# Designing a minibinder for a Pseudoxanthomonas TonB family protein

Target sequence: MACSGQDVLAQAPAAAHPGAQQVQTLREIALFPHSDAFPAEAKVQRLSGEVMIRAGVLASGKWVDAQVETSSGSAVLDDAALTVVAGLASKPRDADALPVQVRVPIGFSLDSMQTLPAKTCEEFNHDFAQYRTLKPHATADDMRVFDLVSGIWMATKGTMALDTIKSLPSAPAKVASTCAKRPRAKFMDTFMEAMR

Starting minibinder: METLDEKIEKLRKKLKKHAKKYEISKKEIEDFLLLYRILVEELGYNPNKFDEDVVDYFEFLKDLREKEGKKKKKKGKKKK

Co-folded model of the target and the binder:
Amino acid sequence: MACSGQDVLAQAPAAAHPGAQQVQTLREIALFPHSDAFPAEAKVQRLSGEVMIRAGVLASGKWVDAQVETSSGSAVLDDAALTVVAGLASKPRDADALPVQVRVPIGFSLDSMQTLPAKTCEEFNHDFAQYRTLKPHATADDMRVFDLVSGIWMATKGTMALDTIKSLPSAPAKVASTCAKRPRAKFMDTFMEAMR
Amino acid sequence: METLDEKIEKLRKKLKKHAKKYEISKKEIEDFLLLYRILVEELGYNPNKFDEDVVDYFEFLKDLREKEGKKKKKKGKKKK
């Protein structure tokens, strides 16, 4: 219990918690292979993943003391994430404002709208295997490409999706199974097939 | 914090702003928002997962339709 039994979080809005108590988690920064921040070594190896960075933000808006809170499993991705956060700057606050602690999720995505139509199951299989070298217990639904195709599927189907939307959580496992059997298939075709 | 209704309204405004450029119909907008609500409320998806990319999904769909040549009014939009 933090103090007198009052819920300190309930007493103040999140935006007004400069150093008051809780560490605020910010919106994910997603990086793609075309970004200078995406390491060349990771592009070649087709590494993807997530890093949680913890940092302080001074009243001046300067970001300081960035540290890896949760590793991707790859020093290459972790170091890139630290560099991204170290280069951030925020709007200055009141001169007497206290520093705040933040968490910043950094995501490294291999796929974009431009590359997705040509993506094969063989490429997915490789990317999934590479991800598991970092996260041995990962399942197909941990792969970031499924966020991208899910959004496209929703836009494509409209209300026709209502009959099958409950299958969305199980679609990644189905796609992974199909892709293991049919490496030359197009990844998007196997996803649309899984959502039939 | 931001409610789901507030997020949906922001997404609606964003899609309406780009609707002419990417040939997004009113029906397509409301259908997407209905599915988004179901994902969040019934399936427990993170409400922030799709909001930065929403316009890009429809840009992709427009490009796909142009490749397939399926709609006459969509074809009329891609002439020079």
């Amino acid at each position: 219990m933090a103090c007198s039994g009052q819920d300190v979080l309930a007493q103040a809005p999140a935006a007004a918690h400069p150093g008051a108590q809780q560490v605020q988690t910010l919106r994910e920064i997603a990086l793609f292979p075309h970004s200078d921040a995406f390491p060349a070594e990771a592009k070649v190896q087709r590494l993807s993943g997530e890093v949680m960075i913890r940092a302080g933000v001074l009243a001046s808006g300067k970001w300081v003391d960035a540290q890896v809170e949760t590793s991707s499993g790859s020093a290459v991705l972790d170091d890139a994430a630290l560099t991204v956060v170290a280069g951030l700057a925020s709007k200055p606050r009141d001169a007497d404002a206290l520093p705040v602690q933040v968490r910043v999720p950094i995501g490294f995505s291999l796929d974009s709208m431009q590359t997705l139509p040509a993506k094969t199951c063989e490429e997915f299989n490789h990317d999934f295997a590479q991800y598991r070298t970092l996260k041995p217990h990962a399942t197909a639904d941990d792969m970031r490409v499924f966020d991208l195709v899910s959004g496209i599927w929703m836009a494509t189907k409209g209300t026709m999706a209502l009959d099958t939307i409950k299958s969305l959580p199980s679609a990644p496992a189905k796609v992974a199974s199909t892709c293991a059997k049919r490496p030359r298939a197009k990844f998007m075709d196997t996803f649309m097939e899984a959502m039939r | 914090m931001e409610t789901l209704d507030e997020k949906i309204e922001k997404l609606r405004k964003k899609l309406k702003k780009h609707a002419k450029k990417y040939e997004i119909s009113k029906k397509e907008i409301e259908d997407f928002l209905l599915l988004y609500r179901i994902l969040v409320e019934e399936l427990g998806y993170n409400p922030n997962k799709f909001d930065e990319d929403v316009v890009d999904y429809f840009e992709f769909l427009k490009d796909l339709r142009e490749k397939e040549g399926k709609k006459k009014k969509k074809k009329g939009k891609k002439k020079k």

All structures here were modelled, so every effect on binding is a prediction rather than a measurement.

## The binder's loop and the flanking helices

The first variant carried K49V, in the loop between the binder's second and third helices. Lys49 had rested against the target's Asp147 and formed a salt bridge with it. The mutation was predicted to strengthen binding, and this variant became the baseline. Val49 kept the packing without the charge pair, while binder Leu61 lost touch with target Thr156. An exposed salt bridge is often worth little, and a less flexible side chain may have settled more cheaply against the target.

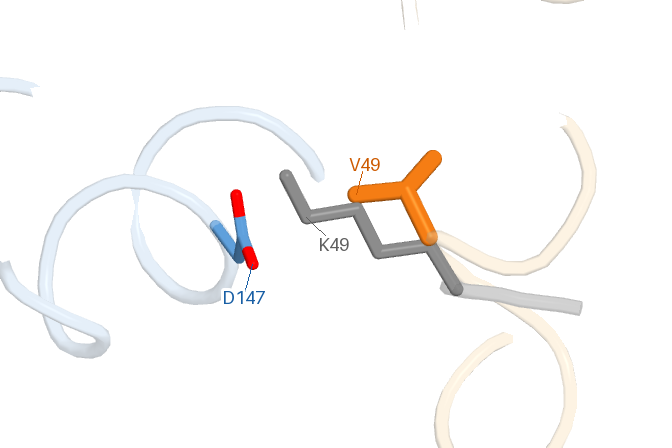
K49V beside target Asp147, with the old side chain gray, the new one orange and the target's residue blue. Dashes in these pictures mark polar contacts in a single prediction; the text goes by what most predictions agree on, which may be fewer bonds.

Next came L35I, L43W and F50L together. On helix 2, Leu35 had nestled among the target's Met154, Gly158, Ala161, Leu162 and Ile165, and Leu43 against its Ile165, Lys166 and Pro169. In the loop, Phe50 had covered target Gly151 and Met154. Predicted affinity was far lower, and no reliable bound arrangement emerged. All three replacements were hydrophobic, which suggests that this surface selects for shape as well.

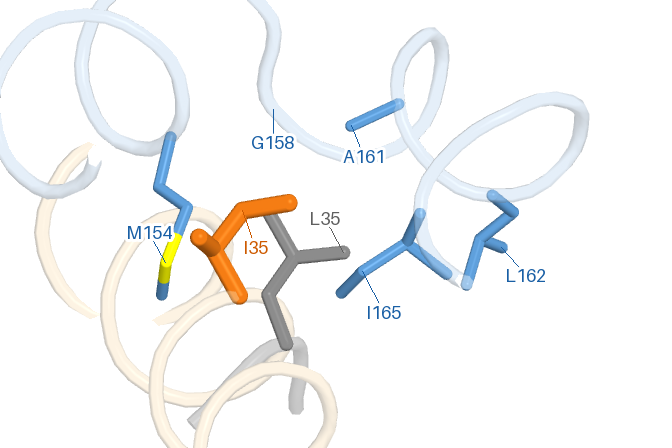
L35I, overlaid on the earlier pose, among target Met154, Gly158, Ala161, Leu162 and Ile165.

L64Y changed a helix 3 residue that had no lasting contact with the target. This variant came out behind in the prediction. The tyrosine made no stable contact either, so the interface did not explain the loss.

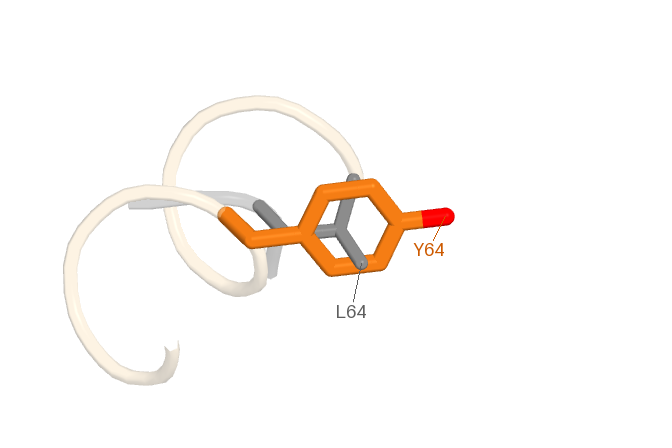
L64Y, with no target residue near enough to be drawn.

Y36I replaced a helix 2 tyrosine that only grazed the target's Met154. It was predicted to destabilize the complex severely, leaving the binder's placement uncertain. So small a contact hardly accounted for this. The ring may have supported the binder's own fold, and isoleucine, which branches close to the backbone, would fill that space differently.

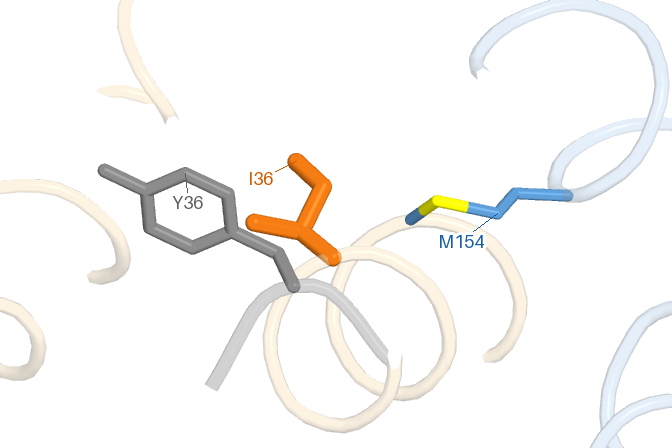
Y36I near target Met154, with the variant superimposed on the earlier pose.

## The contacts near target Arg27 and along the helical face

Another variant combined L34I, Y45M and E52W. The binder's Leu34 had touched target Leu162, its Tyr45 had touched Leu168, and its Glu52 had lain against Arg27 in a salt bridge. Together the mutations were predicted to weaken binding greatly. With no dependable model of the complex, the damage could not be traced to any one of them.

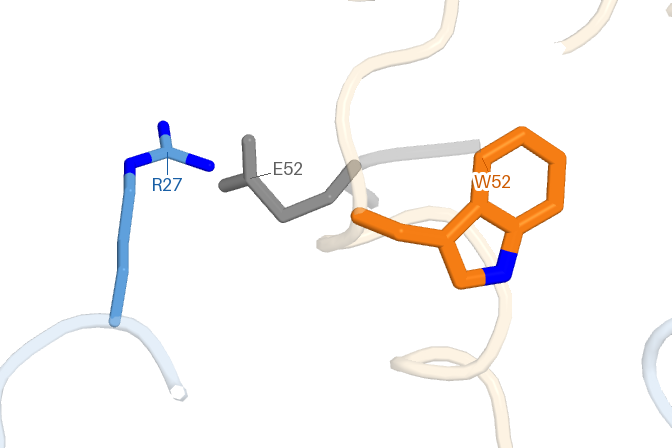
E52W near target Arg27, shown on the earlier design's pose.

E52Y then altered that same salt-bridging glutamate alone. Predicted affinity was essentially unchanged, and the baseline stayed. Tyr52 gave up target Arg27, lay along Glu28, Ile29 and Ala30, and hydrogen-bonded to the backbone of Glu28. The new contacts apparently made up for the lost charge pair.

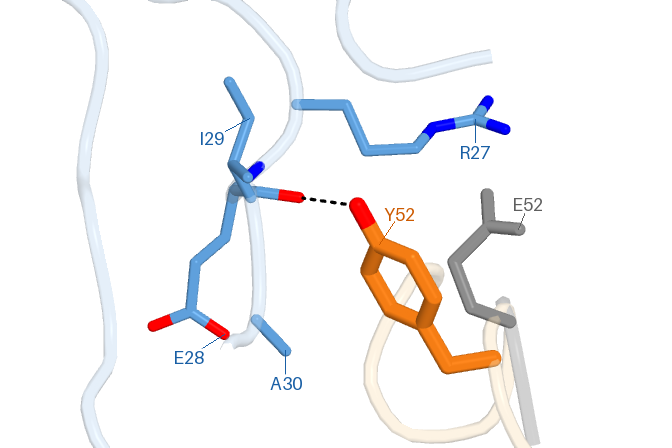
E52Y with target Arg27, Glu28, Ile29 and Ala30.

F32K, E52R and F60L were tried as a set. The binder's Phe32, on helix 2, had pressed on target Met154 and Ala155, and Glu52 had paired with Arg27. Phe60, on helix 3, had met target Met113, Pro117 and Ile152. The variant came out far behind in the prediction and had no convincing pose. Each change was a plausible cause: lysine put a charge on a nonpolar patch, arginine offered a positive charge to another arginine, and leucine covered less surface than a ring.

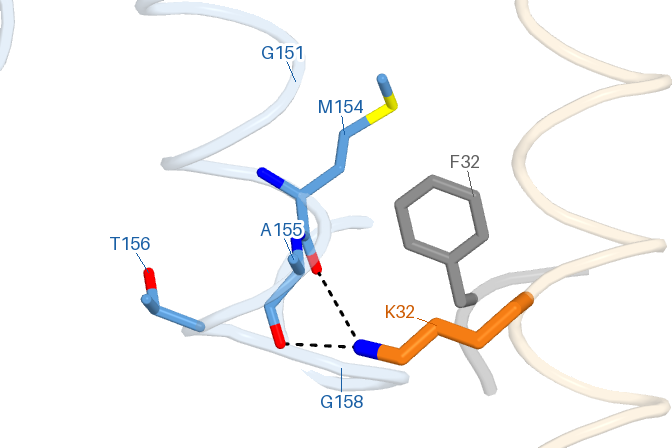
F32K near target Gly151, Met154, Ala155, Thr156 and Gly158.

E52Y returned alongside E59K and K78L. Glu52 still held its salt bridge to target Arg27 in the baseline, whereas Glu59 and Lys78, both on helix 3, had no regular partner on the target. This combination was predicted to stabilize the complex, and all three mutations joined K49V in the new baseline.

Tyr52 now hydrogen-bonded to the backbone of target Glu28 and Ala30 and leaned on Ala30 and the target's Phe32. The binder's Asp53 and Tyr57 gained packing and a backbone hydrogen bond, respectively, with target Leu148, and its Leu61 reached Ile152. Binder Leu34 and Tyr45 loosened their hold on target Leu162 and Leu168. Since E52Y alone had been neutral, the gain seemed to require one or both of its companions. Neither Lys59 nor Leu78 engaged the target, so any contribution was probably indirect.

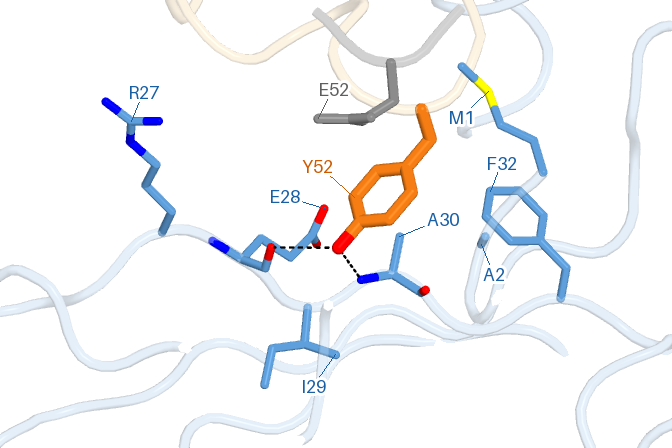
E52Y with nearby target residues, including Arg27, Glu28, Ile29, Ala30 and Phe32.

## The central hydrophobic patch

The next variant brought in K7H, L35F and F60M. Lys7, on helix 1, had sat near the like charge of target Arg27. Leu35 had occupied the patch between target Met154 and Ile165, and Phe60 had touched Met113, Pro117, Ile152 and Met188. Predicted affinity fell sharply, and the binder found no well-defined position. Any relief of repulsion was perhaps outweighed by crowding at position 35 or the loss of the ring at 60.

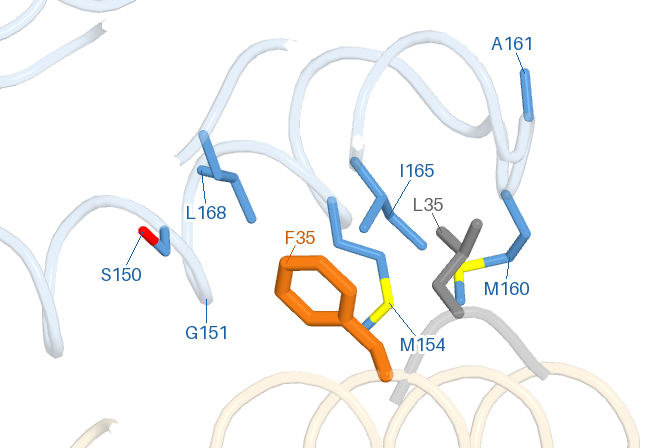
L35F among target residues including Met154, Ala161, Ile165 and Leu168.

E2D, D31Y and L34I followed. Near the binder's N-terminus, Glu2 had formed a salt bridge with target Arg27. On helix 2, Asp31 had lain against target Gly158 and Thr159, and Leu34 had just brushed Thr159 and Leu162. The set was predicted to weaken binding substantially, and no trustworthy pose resulted. A tyrosine may have been too large for so close an approach to the target's backbone, although it was not tested alone.

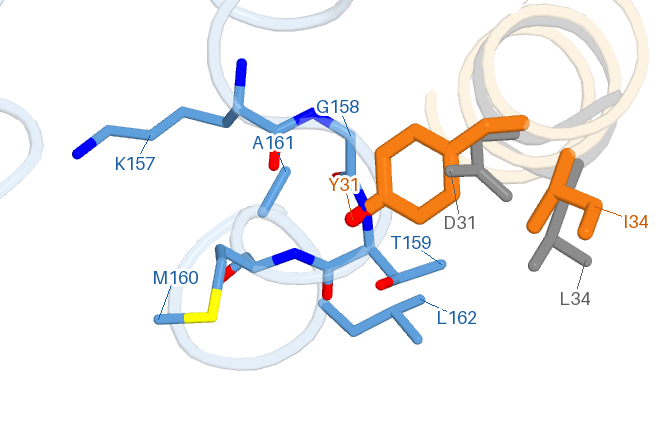
D31Y and L34I, placed on the earlier pose, beside the target stretch from Lys157 to Leu162.

L35Y, L39Y and F50Y placed three tyrosines on one face of the binder. All three original residues had touched target Met154, with the two leucines also meeting Ile165 and Phe50 covering Gly151. In the prediction this variant fell far behind, without a settled binding mode. Extra bulk and hydroxyl groups probably suited this nonpolar surface poorly, since burying a hydroxyl without a partner is costly.

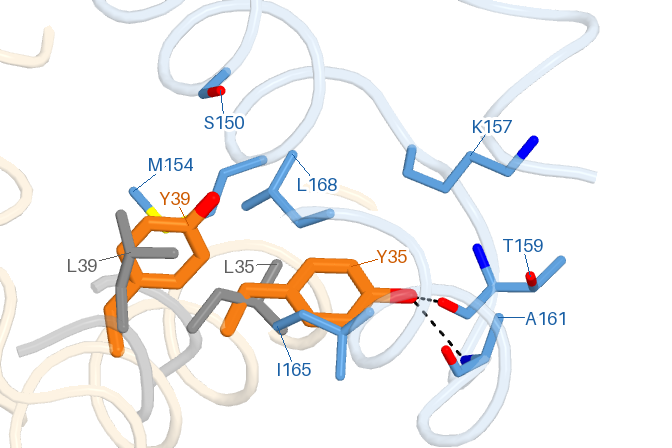
L35Y and L39Y near target residues including Met154, Ala161, Ile165 and Leu168.

## The polar contacts and the binder's third helix

Y45F, Y57F and L64K made up the next variant. The loop's Tyr45 had skimmed target Asp147, Leu168 and Pro169. Tyr57, on helix 3, had packed against target Met113, Leu148, Gly151 and Ile152 and hydrogen-bonded to the Leu148 backbone, while Leu64 had no persistent contact. Predicted affinity stayed about level, so the baseline was kept. Phe45 settled on target Leu168, Phe57 retained the packing without the hydrogen bond, and Lys64 remained unengaged. Binder Tyr52 slipped off target Phe32. The ring at 57 seemed to matter more than its hydroxyl, though opposing effects could have cancelled.

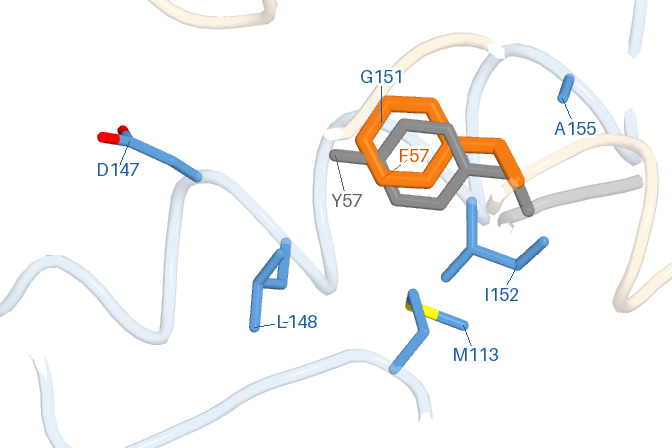
Y57F with target Met113, Asp147, Leu148, Gly151, Ile152 and Ala155.

K7R, D53E and V55I were all conservative mutations. Lys7 had been near target Arg27, the loop's Asp53 had touched target Leu148, and Val55, on helix 3, had no consistent contact. They were predicted to destabilize the complex markedly. Arg7 preserved the charge repulsion, and neither Glu53 nor Ile55 held onto the target. Binder Tyr52 lost its hydrogen bond to target Ala30 and Leu39 left Ile165, although Tyr45 gained packing on Leu168 and Pro169. The larger side chains may have shifted the loop and its neighbors.

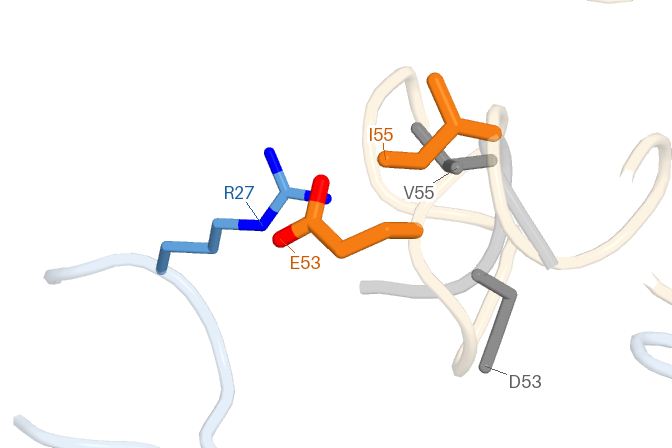
D53E and V55I with target Arg27, the old binder superimposed on the new pose.

E2D, now alone, shortened the glutamate that paired with target Arg27. Predicted affinity was lower. Asp2 made no lasting contact, probably because it lacked the reach. Binder Tyr52 also lost target Phe32, Tyr57 lost its hydrogen bond to Leu148, and Leu61 lost Ile152, suggesting a wider shift.

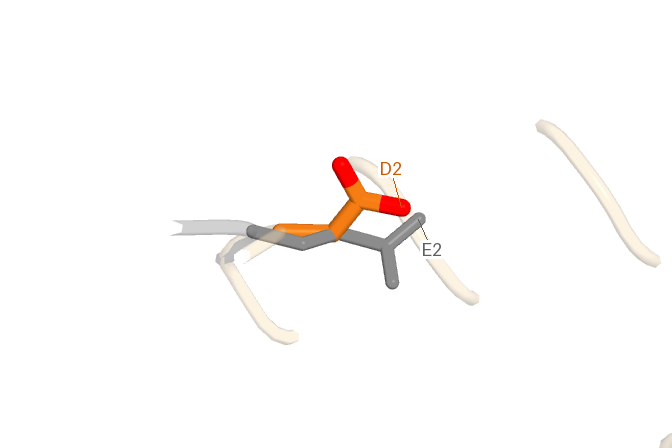
E2D, with the old binder overlaid on the new pose and no target residue close enough to show.

N48Y, V49K and Y52F all lay in the loop between helices 2 and 3. Asn48 had touched target Arg27, Val49 had touched Asp147, and Tyr52 had bonded to the backbone of Glu28 and Ala30. The variant was predicted to weaken binding greatly. Lys49 restored the salt bridge to target Asp147, but Tyr48 and Phe52 had no stable contacts. Binder Phe50 gained target Asp147 and Ser150 and Leu34 regained Leu162, while the contacts gained earlier by Asp53, Tyr57 and Leu61 disappeared. Losing the hydroxyl at 52 may have released the loop, but the three effects could not be separated.

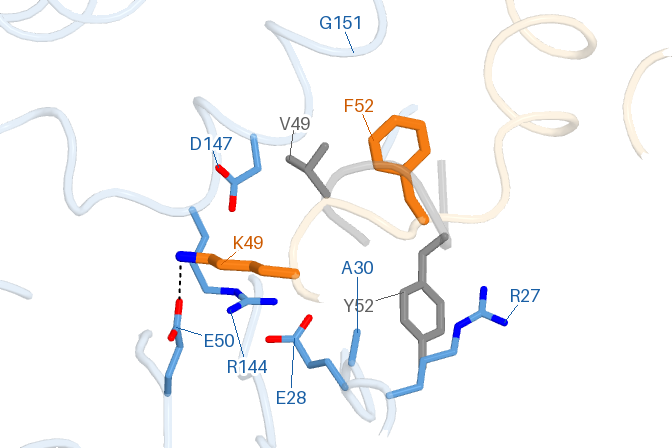
Y52F and V49K with target residues including Arg27, Glu28, Ala30 and Asp147.

F58V changed a helix 3 phenylalanine that had rested on target Ala155. It came out far behind in the prediction, with no credible bound structure. Valine was probably too short to reach the small alanine, and it may also have weakened the binder's helix or core.

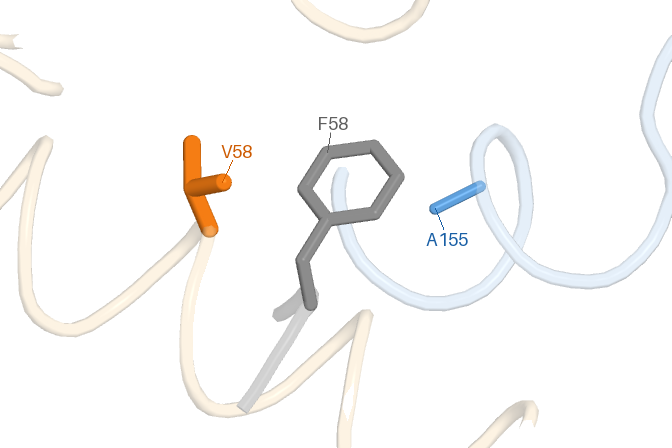
F58V beside target Ala155.

## What this target asks of a binder

The best design carried K49V, E52Y, E59K and K78L. It came out far ahead of the starting design in the prediction, with a confidently modelled interface.

Final sequence: METLDEKIEKLRKKLKKHAKKYEISKKEIEDFLLLYRILVEELGYNPNVFDYDVVDYFKFLKDLREKEGKKKKKKGKLKK

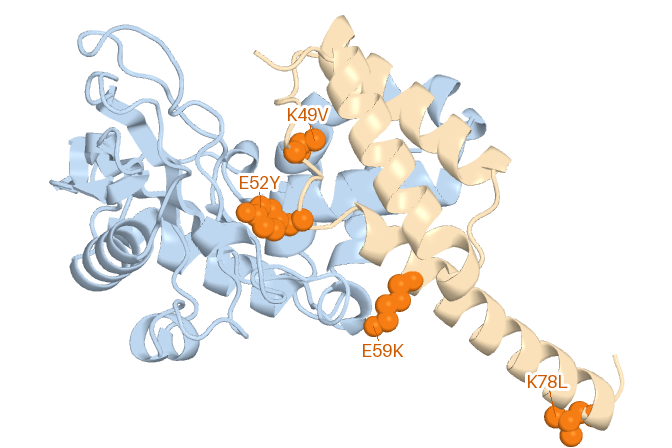
The final complex, with the target pale blue, the binder pale orange and the side chains that differ from the start as orange spheres.

The predictions favor a closely fitted hydrophobic face against the target's helical surface from Gly151 to Pro169. The binder supplied it with Leu35, Ile38, Leu39 and Leu43, together with Phe32 and Phe50. On helix 3, rings at 57 and 60 covered target Met113 and Ile152, while Phe58 and Leu61 covered Ala155. The clearest evidence was for keeping the aromatic residues Phe58 and Tyr36, each tested alone. The other positions on this face were changed only in groups, if at all.

Around the edge, the predictions favor valine over lysine at 49 and glutamate over aspartate at 2, where it could reach target Arg27. Tyrosine at 52, bonded to the target's backbone, was favored in the company of Lys59 and Leu78. The changes to avoid appear to be added bulk, hydroxyls or charge on the hydrophobic face, smaller replacements for its rings, and tyrosine at 64. Even chemically similar substitutions called for caution, because several were predicted to weaken binding.